Interviewer: The target is a DUF1127 domain-containing protein from Amaricoccus: MAHIISFPASAPSLGLVDRVKKLFADLRLYQATVRELSDLSDRELADLGISRSSIRDIARQSVYAA

The starting binder is a nanobody, numbered sequentially along its chain: QVQLVESGGGLVQAGGSLRLSCAASGSISSANIMGWYRQAPGKQRELVAAITINVPLEYADSVKGRFTLSRDNAKNTVYLQMNSLKPEDTAVYYCNVKAGGSYWGQGTQVTVSS

Computed backbone of the complex, before any changes:
Amino acid sequence: MAHIISFPASAPSLGLVDRVKKLFADLRLYQATVRELSDLSDRELADLGISRSSIRDIARQSVYAA
Amino acid sequence: QVQLVESGGGLVQAGGSLRLSCAASGSISSANIMGWYRQAPGKQRELVAAITINVPLEYADSVKGRFTLSRDNAKNTVYLQMNSLKPEDTAVYYCNVKAGGSYWGQGTQVTVSS
């Protein structure tokens, strides 16, 4: 017996909702990464070879793989 | 409140390979920095490698090209693949997580014989 399965078409709004969710998840991860790197002491940053001026760039690259 | 379980150390001949694992549990996310430090007898503890999310932040100069740090964020586990091992790599290796402070594993001995 074949069932008629009706799925709503992949409306732009469903794809949009998923894209918006990803954008917010990525932003939260970026902010958390900046916070964790900023909470490191000067010695810890020196051990990692990181300057405080590069923290946002590192976090951006880590989350967004730019 | 981070618990660390290390494995993979041991004795290996020069030129050989080992893979260290460290699984973290507790209050941890992929934003927390994980890594490995090592301490040889009579020497200060030194960073070997560290990673955030899945991007390595730093490798010690002496291990670049030979060691690879990777992370499985679903398991909060880091892996240190150590290739082309040298007697100079002999040390106790400590897993480290930075989560409002430093958390350390118990250490695992790596011994490289010539």
């Amino acid at each position: 017996m074949a069932h008629i399965i009706s799925f709503p078409a992949s409306a732009p709004s469903l794809g949009l909702v998923d894209r918006v969710k990803k954008l917010f998840a990525d932003l939260r991860l970026y902010q958390a990464t900046v916070r964790e790197l900023s909470d490191l002491s000067d010695r810890e940053l020196a051990d990692l070879g990181i300057s405080r001026s590069s923290i946002r760039d590192i976090a951006r690259q880590s989350v967004y793989a730019a | 409140q981070v618990q660390l379980v290390e494995s993979g150390g041991g004795l290996v001949q020069a030129g050989g390979s080992l893979r260290l694992s460290c699984a973290a549990s507790g209050s941890i996310s992929s934003a927390n920095i994980m890594g490995w430090y090592r301490q040889a007898p009579g020497k200060q503890r030194e960073l070997v490698a560290a990673i955030t999310i899945n991007v390595p932040l730093e490798y010690a100069d002496s291990v670049k090209g030979r060691f690879t740090l990777s992370r499985d964020n679903a398991k909060n586990t880091v892996y240190l693949q150590m290739n082309s091992l040298k007697p100079e790599d002999t040390a106790v290796y400590y897993c480290n997580v930075k989560a409002g402070g430093s958390y350390w594993g118990q250490g695992t001995q790596v011994t490289v014989s010539s």

What is the site like?

Designer: It is mostly helical. The target's hydrophobic Leu29, Leu37, Leu40, Leu48, Ile50 and Val63 lie alongside acidic residues such as Glu36 and Glu44. Every structure and outcome here is computed, not measured. Each design is compared with the baseline, the best one so far.

Interviewer: In the binder's CDR2, Leu57 rests against target Ile50. What about arginine in place of Leu57?

Designer: It is predicted to be very harmful, and no reliable binding pose emerges. A charge is probably poorly tolerated against that hydrophobic surface.

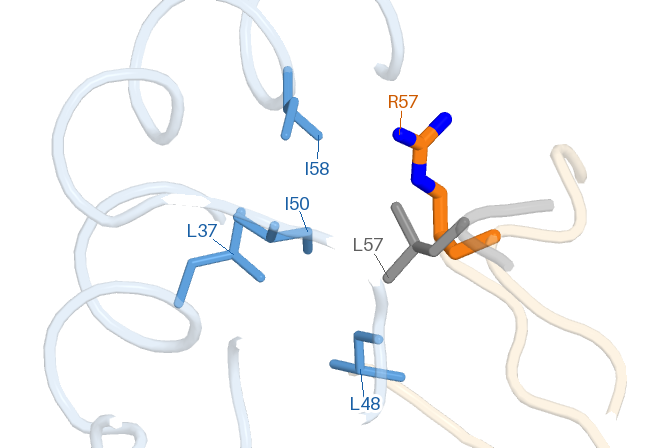
Arginine in place of binder Leu57 near target Leu37, Leu48, Ile50 and Ile58, with the old side chain gray, the new one orange and target residues blue. These views use one predicted model apiece and draw its polar contacts as dashes; a bond that most other predictions lack is treated as absent in the text.

Interviewer: Ile33, in CDR1, touches target Leu37 and Leu40. And leucine in place of Ile33?

Designer: Predicted binding is much weaker. The pose shifts, leucine meets target Glu36 and Leu40, and binder Asn32 loses its hydrogen bond to Glu36. The position of the side chain's branch seems to matter.

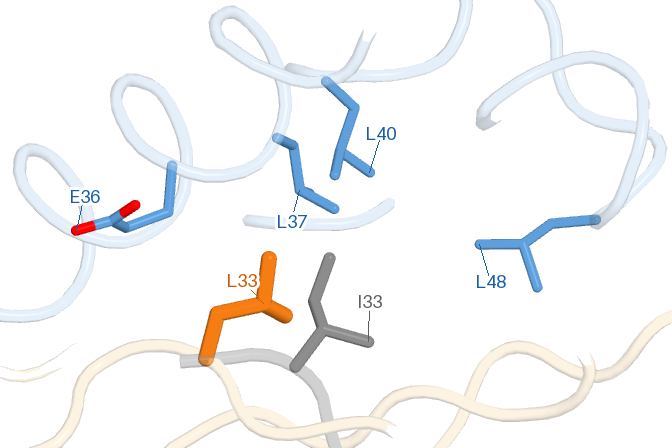
Leucine in place of binder Ile33, with target Glu36, Leu37, Leu40 and Leu48.

Interviewer: Thr52, in CDR2, only grazes target Thr33 and Ser62. What does leucine in place of Thr52 do?

Designer: It is predicted to improve binding and joins the baseline. Leucine packs against both residues, probably filling space that threonine leaves open. Elsewhere, binder Ile33 trades target Leu37 and Leu40 for Leu48, and target Glu36 bonds to the binder's Ala99 backbone instead of Asn32.

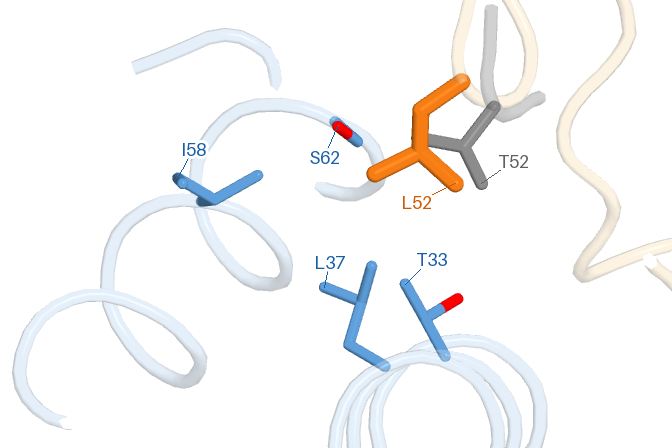
Leucine in place of binder Thr52, with target Thr33, Leu37, Ile58 and Ser62.

Interviewer: Gly101, in CDR3, brushes target Glu36. How does arginine in place of Gly101 fare?

Designer: Predicted binding is about the same, so glycine stays. Arginine finds no lasting partner and may simply face solvent.

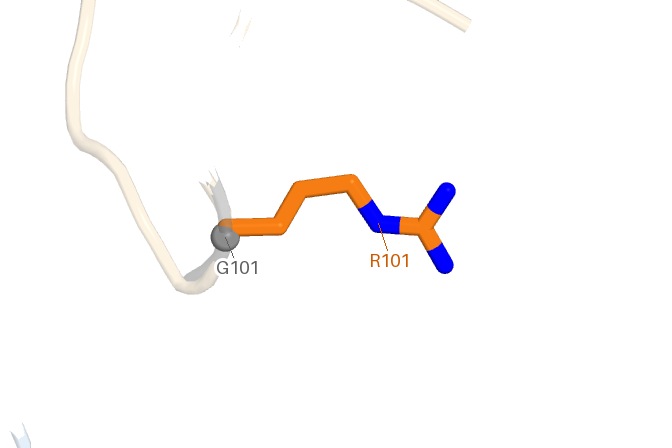
Arginine in place of binder Gly101, with no target residue close enough to draw.

Interviewer: Next door, the backbone of Gly100 hydrogen-bonds to target Glu36. What about arginine in place of Gly100?

Designer: The modelled interaction gets stronger, and the baseline now carries Leu52 and Arg100. Arginine forms a salt bridge with target Asp39. Binder Asn32 regains Glu36, while Ile33 and Leu52 settle against target Leu37, though packing on Leu48 is lost. Positive charge plausibly suits this acidic stretch.

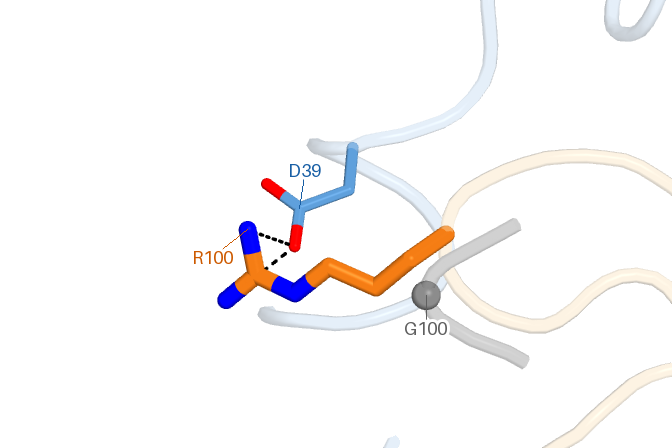
Arginine in place of binder Gly100 near target Asp39, with the old binder laid onto the new pose.

Interviewer: Ile53, in CDR2, contacts target Leu29, Ser62 and Val63. And leucine in place of Ile53?

Designer: That is predicted to impair binding, so isoleucine stays. Leucine touches the same residues, so the contacts don't explain the loss.

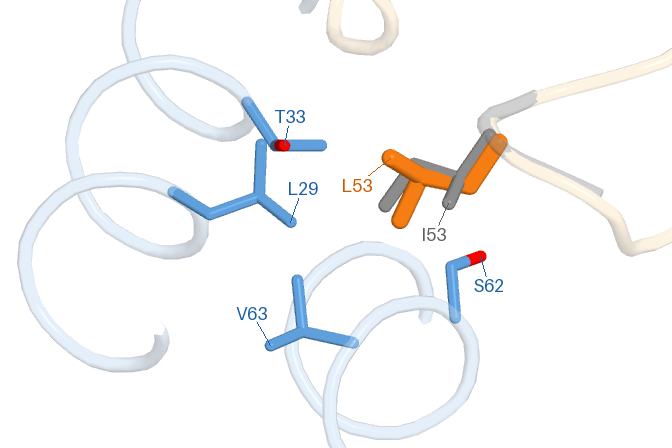
Leucine in place of binder Ile53, with target Leu29, Thr33, Ser62 and Val63.

Interviewer: Asn32, in CDR1, hydrogen-bonds to target Glu36. What happens with lysine in place of Asn32?

Designer: The modelled interaction gets far weaker, with no dependable pose. Opposite charges usually attract, but this spot may only accommodate a short side chain.

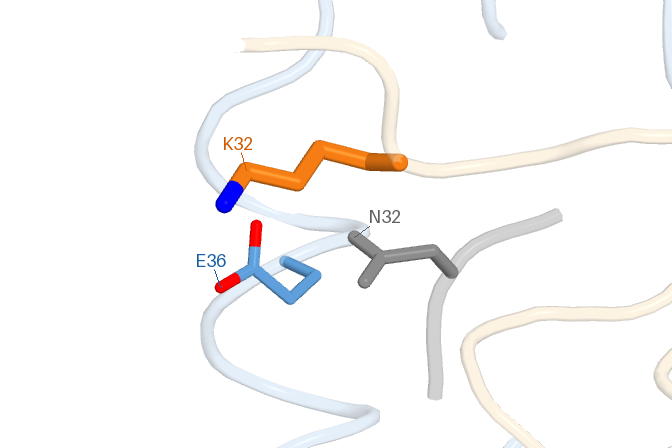
Lysine in place of binder Asn32, with target Glu36.

Interviewer: Gly101 now lightly touches target Glu44. What about leucine in place of Gly101?

Designer: It is predicted to be harmless, but no gain. Leucine makes no stable contact, and binder Ser102 loses its hydrogen bond to Glu44. Position 101 seems to contribute little.

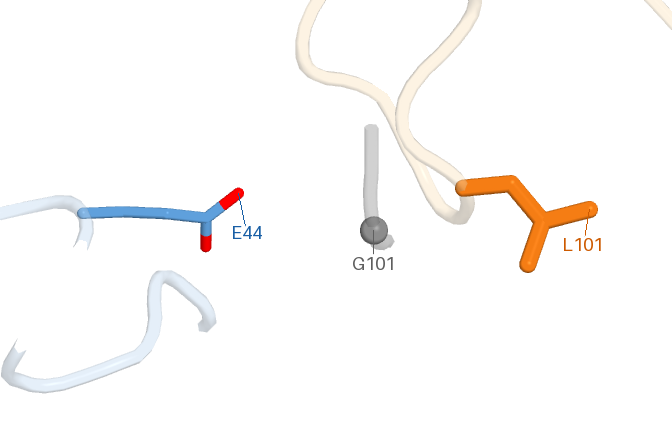
Leucine in place of binder Gly101, with target Glu44.

Interviewer: Back to Ile53, against target Leu29, Ser62 and Val63. How does valine in place of Ile53 do?

Designer: Predicted binding hardly changes, and the baseline stands. Valine keeps Leu29 and Ser62 but misses Val63, while binder Ser30 picks up Leu29. Valine and isoleucine both branch at the beta carbon, next to the backbone, which may be why they fit better than leucine.

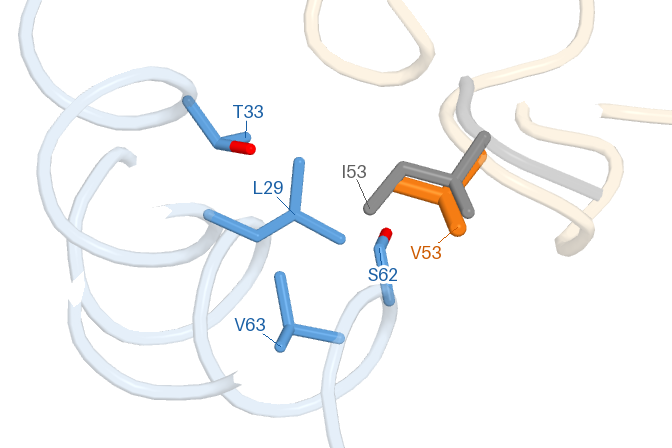
Valine in place of binder Ile53, with target Leu29, Thr33, Ser62 and Val63.

Interviewer: Ile33 currently leans on target Leu37. And methionine in place of Ile33?

Designer: It is predicted to impair binding severely, leaving no trustworthy pose. Given the leucine result, hydrophobicity alone seems insufficient here, and isoleucine's compact shape probably matters.

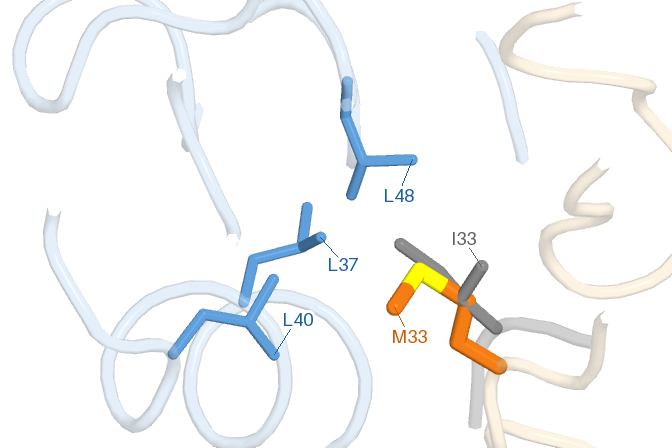
Methionine in place of binder Ile33, with target Leu37, Leu40 and Leu48.

Interviewer: Ala31, in CDR1, sits against target Ala32 and Thr33. What about glutamine in place of Ala31?

Designer: The modelled interaction is essentially unchanged, so alanine stays. Glutamine keeps those contacts and reaches Glu36 too. There seems to be room, but little reward for filling it.

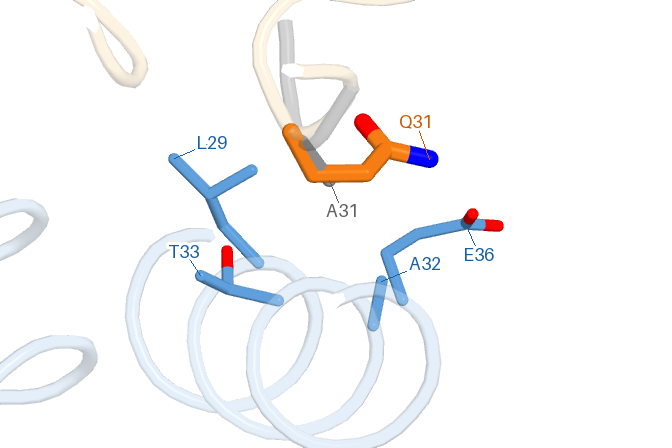
Glutamine in place of binder Ala31, with target Leu29, Ala32, Thr33 and Glu36.

Interviewer: Its neighbor Ser30 just skims target Leu29. What does leucine in place of Ser30 bring?

Designer: No real change in predicted binding, and it isn't kept. It does pack against Leu29, but perhaps the contact is too exposed to matter.

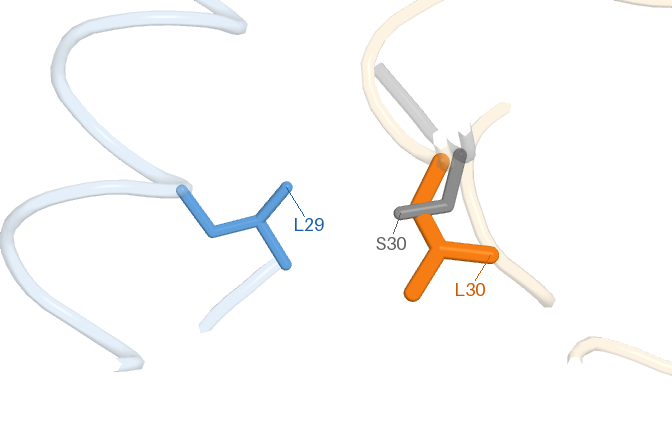
Leucine in place of binder Ser30, with target Leu29.

Interviewer: Arg100 has its salt bridge to target Asp39. How about tyrosine in place of Arg100?

Designer: Predicted binding is weaker. Tyrosine hydrogen-bonds to the target's Ala32 backbone, lies against Arg35 and Glu36, and bonds to Glu36 through its own backbone. But the salt bridge goes, as do binder Asn32's bond to Glu36 and the packing on target Leu37. Either the lost charge or that rearrangement could be responsible.

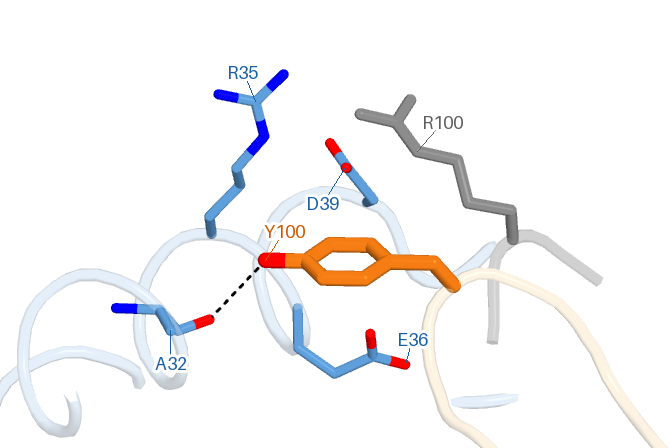
Tyrosine in place of binder Arg100, with target Ala32, Arg35, Glu36 and Asp39.

Interviewer: And lysine in place of Arg100, at that same contact with Asp39?

Designer: That is predicted to be harmless, though arginine stays. Lysine holds no steady contact, so the salt bridge itself looks dispensable. A positive charge near the acidic stretch may be enough.

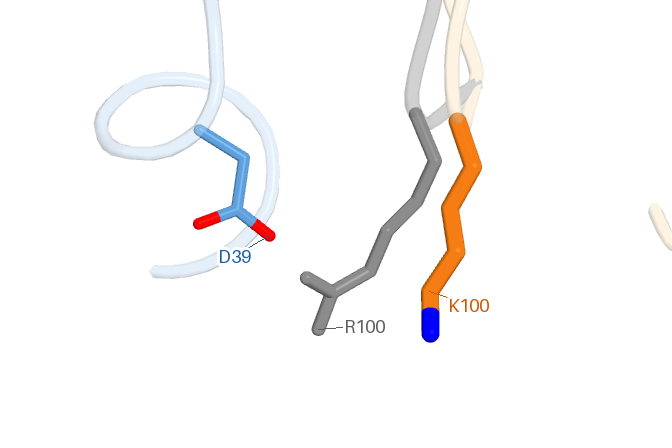
Lysine in place of binder Arg100, with target Asp39.

Interviewer: Returning to Asn32 and its hydrogen bond to target Glu36, what about arginine in place of Asn32?

Designer: It is predicted to be strongly harmful. Arginine lies against target Leu29, Thr33 and Glu36 without forming a salt bridge, and binder Leu52 loses Leu37. As with lysine, a long charged side chain appears not to fit.

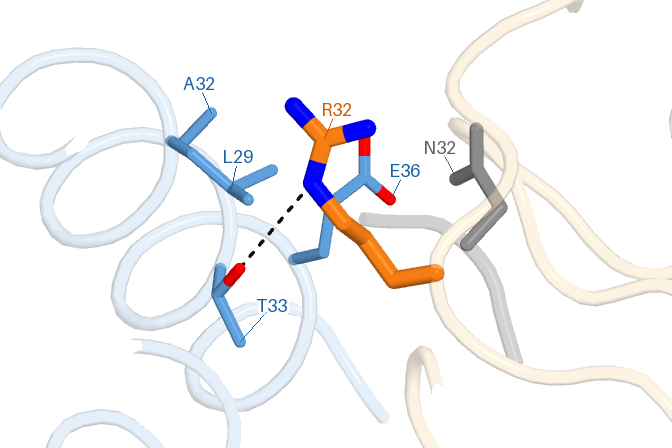
Arginine in place of binder Asn32, with target Leu29, Ala32, Thr33 and Glu36.

Interviewer: Ser102, in CDR3, hydrogen-bonds to target Glu44. And leucine in place of Ser102?

Designer: Predicted binding stays level, and serine is retained. Leucine merely rests against Glu44, suggesting that the hydrogen bond is not essential.

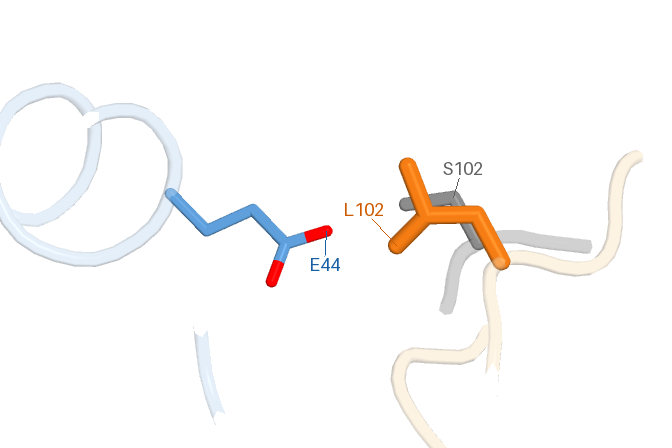
Leucine in place of binder Ser102, with target Glu44.

Interviewer: Leu52 now touches target Thr33, Leu37 and Ser62. What happens with threonine in place of Leu52, restoring the original residue?

Designer: The modelled interaction gets much weaker, so leucine stays. Threonine scarcely reaches Ser62, binder Ile53 loses target Val63, and the hydrogen bonds from binder Asn32 and Ser102 disappear. Leucine's bulk seems to steady the wider interface.

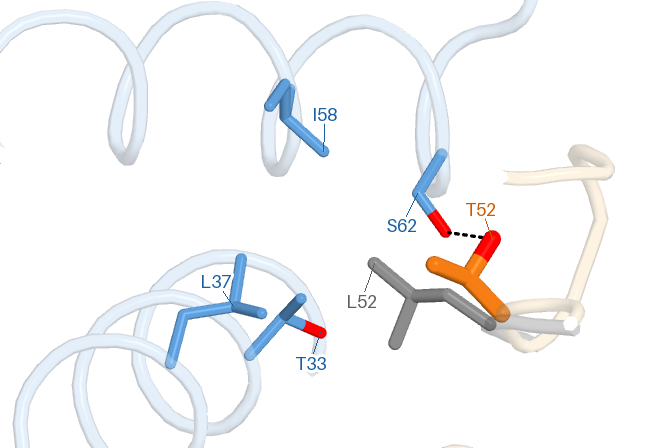
Threonine in place of binder Leu52, with target Thr33, Leu37, Ile58 and Ser62.

Interviewer: Glu58, in CDR2, makes only glancing contact with target Asp47 and Leu48. What about lysine in place of Glu58?

Designer: It is predicted to be helpful and enters the baseline. Lysine packs against Leu48, and the binder's framework Leu47 gains contact with Asp47 and Leu48. Lysine forms no salt bridge, so the benefit may come from that packing and from removing a negative charge near Asp47.

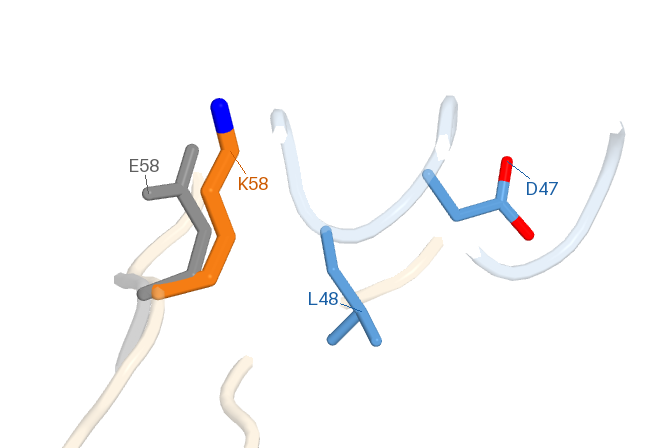
Lysine in place of binder Glu58, with target Asp47 and Leu48.

Interviewer: Which design is best overall?

Designer: The one combining Leu52, Lys58 and Arg100. Its interface is confidently modelled, and predicted binding is far stronger than at the start. Its sequence is: QVQLVESGGGLVQAGGSLRLSCAASGSISSANIMGWYRQAPGKQRELVAAILINVPLKYADSVKGRFTLSRDNAKNTVYLQMNSLKPEDTAVYYCNVKARGSYWGQGTQVTVSS

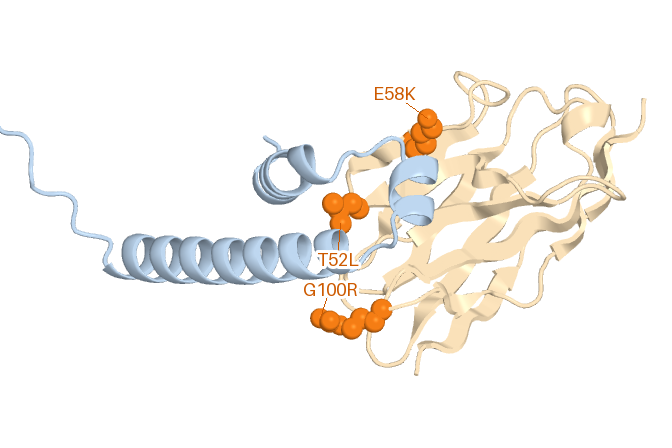
The whole final complex, with the target pale blue, the binder pale orange and the side chains that differ from the start as orange spheres.

Interviewer: So what does this target want from a binder?

Designer: The predictions favor a closely fitted hydrophobic center. That means isoleucine at binder position 33 against target Leu37, leucine at 52 against Thr33, Leu37 and Ser62, and isoleucine or valine at 53 against Leu29 and Ser62. Beside these, they favor a short asparagine at 32, hydrogen-bonded to target Glu36.

Around that center, they favor arginine or lysine at 100, near target Asp39, and lysine over glutamate at 58, near Asp47 and Leu48. Binder Lys98 pairs with target Glu44 and Tyr37 bonds to Asp47, though neither was varied. Binder positions 30, 31, 101 and 102 tolerate the replacements tried without benefit.

The predictions argue against long positive side chains at 32 or 57, leucine or methionine at 33, threonine at 52, leucine at 53 and tyrosine at 100. An added contact or an opposite charge seems to help only where the side chain's shape also fits.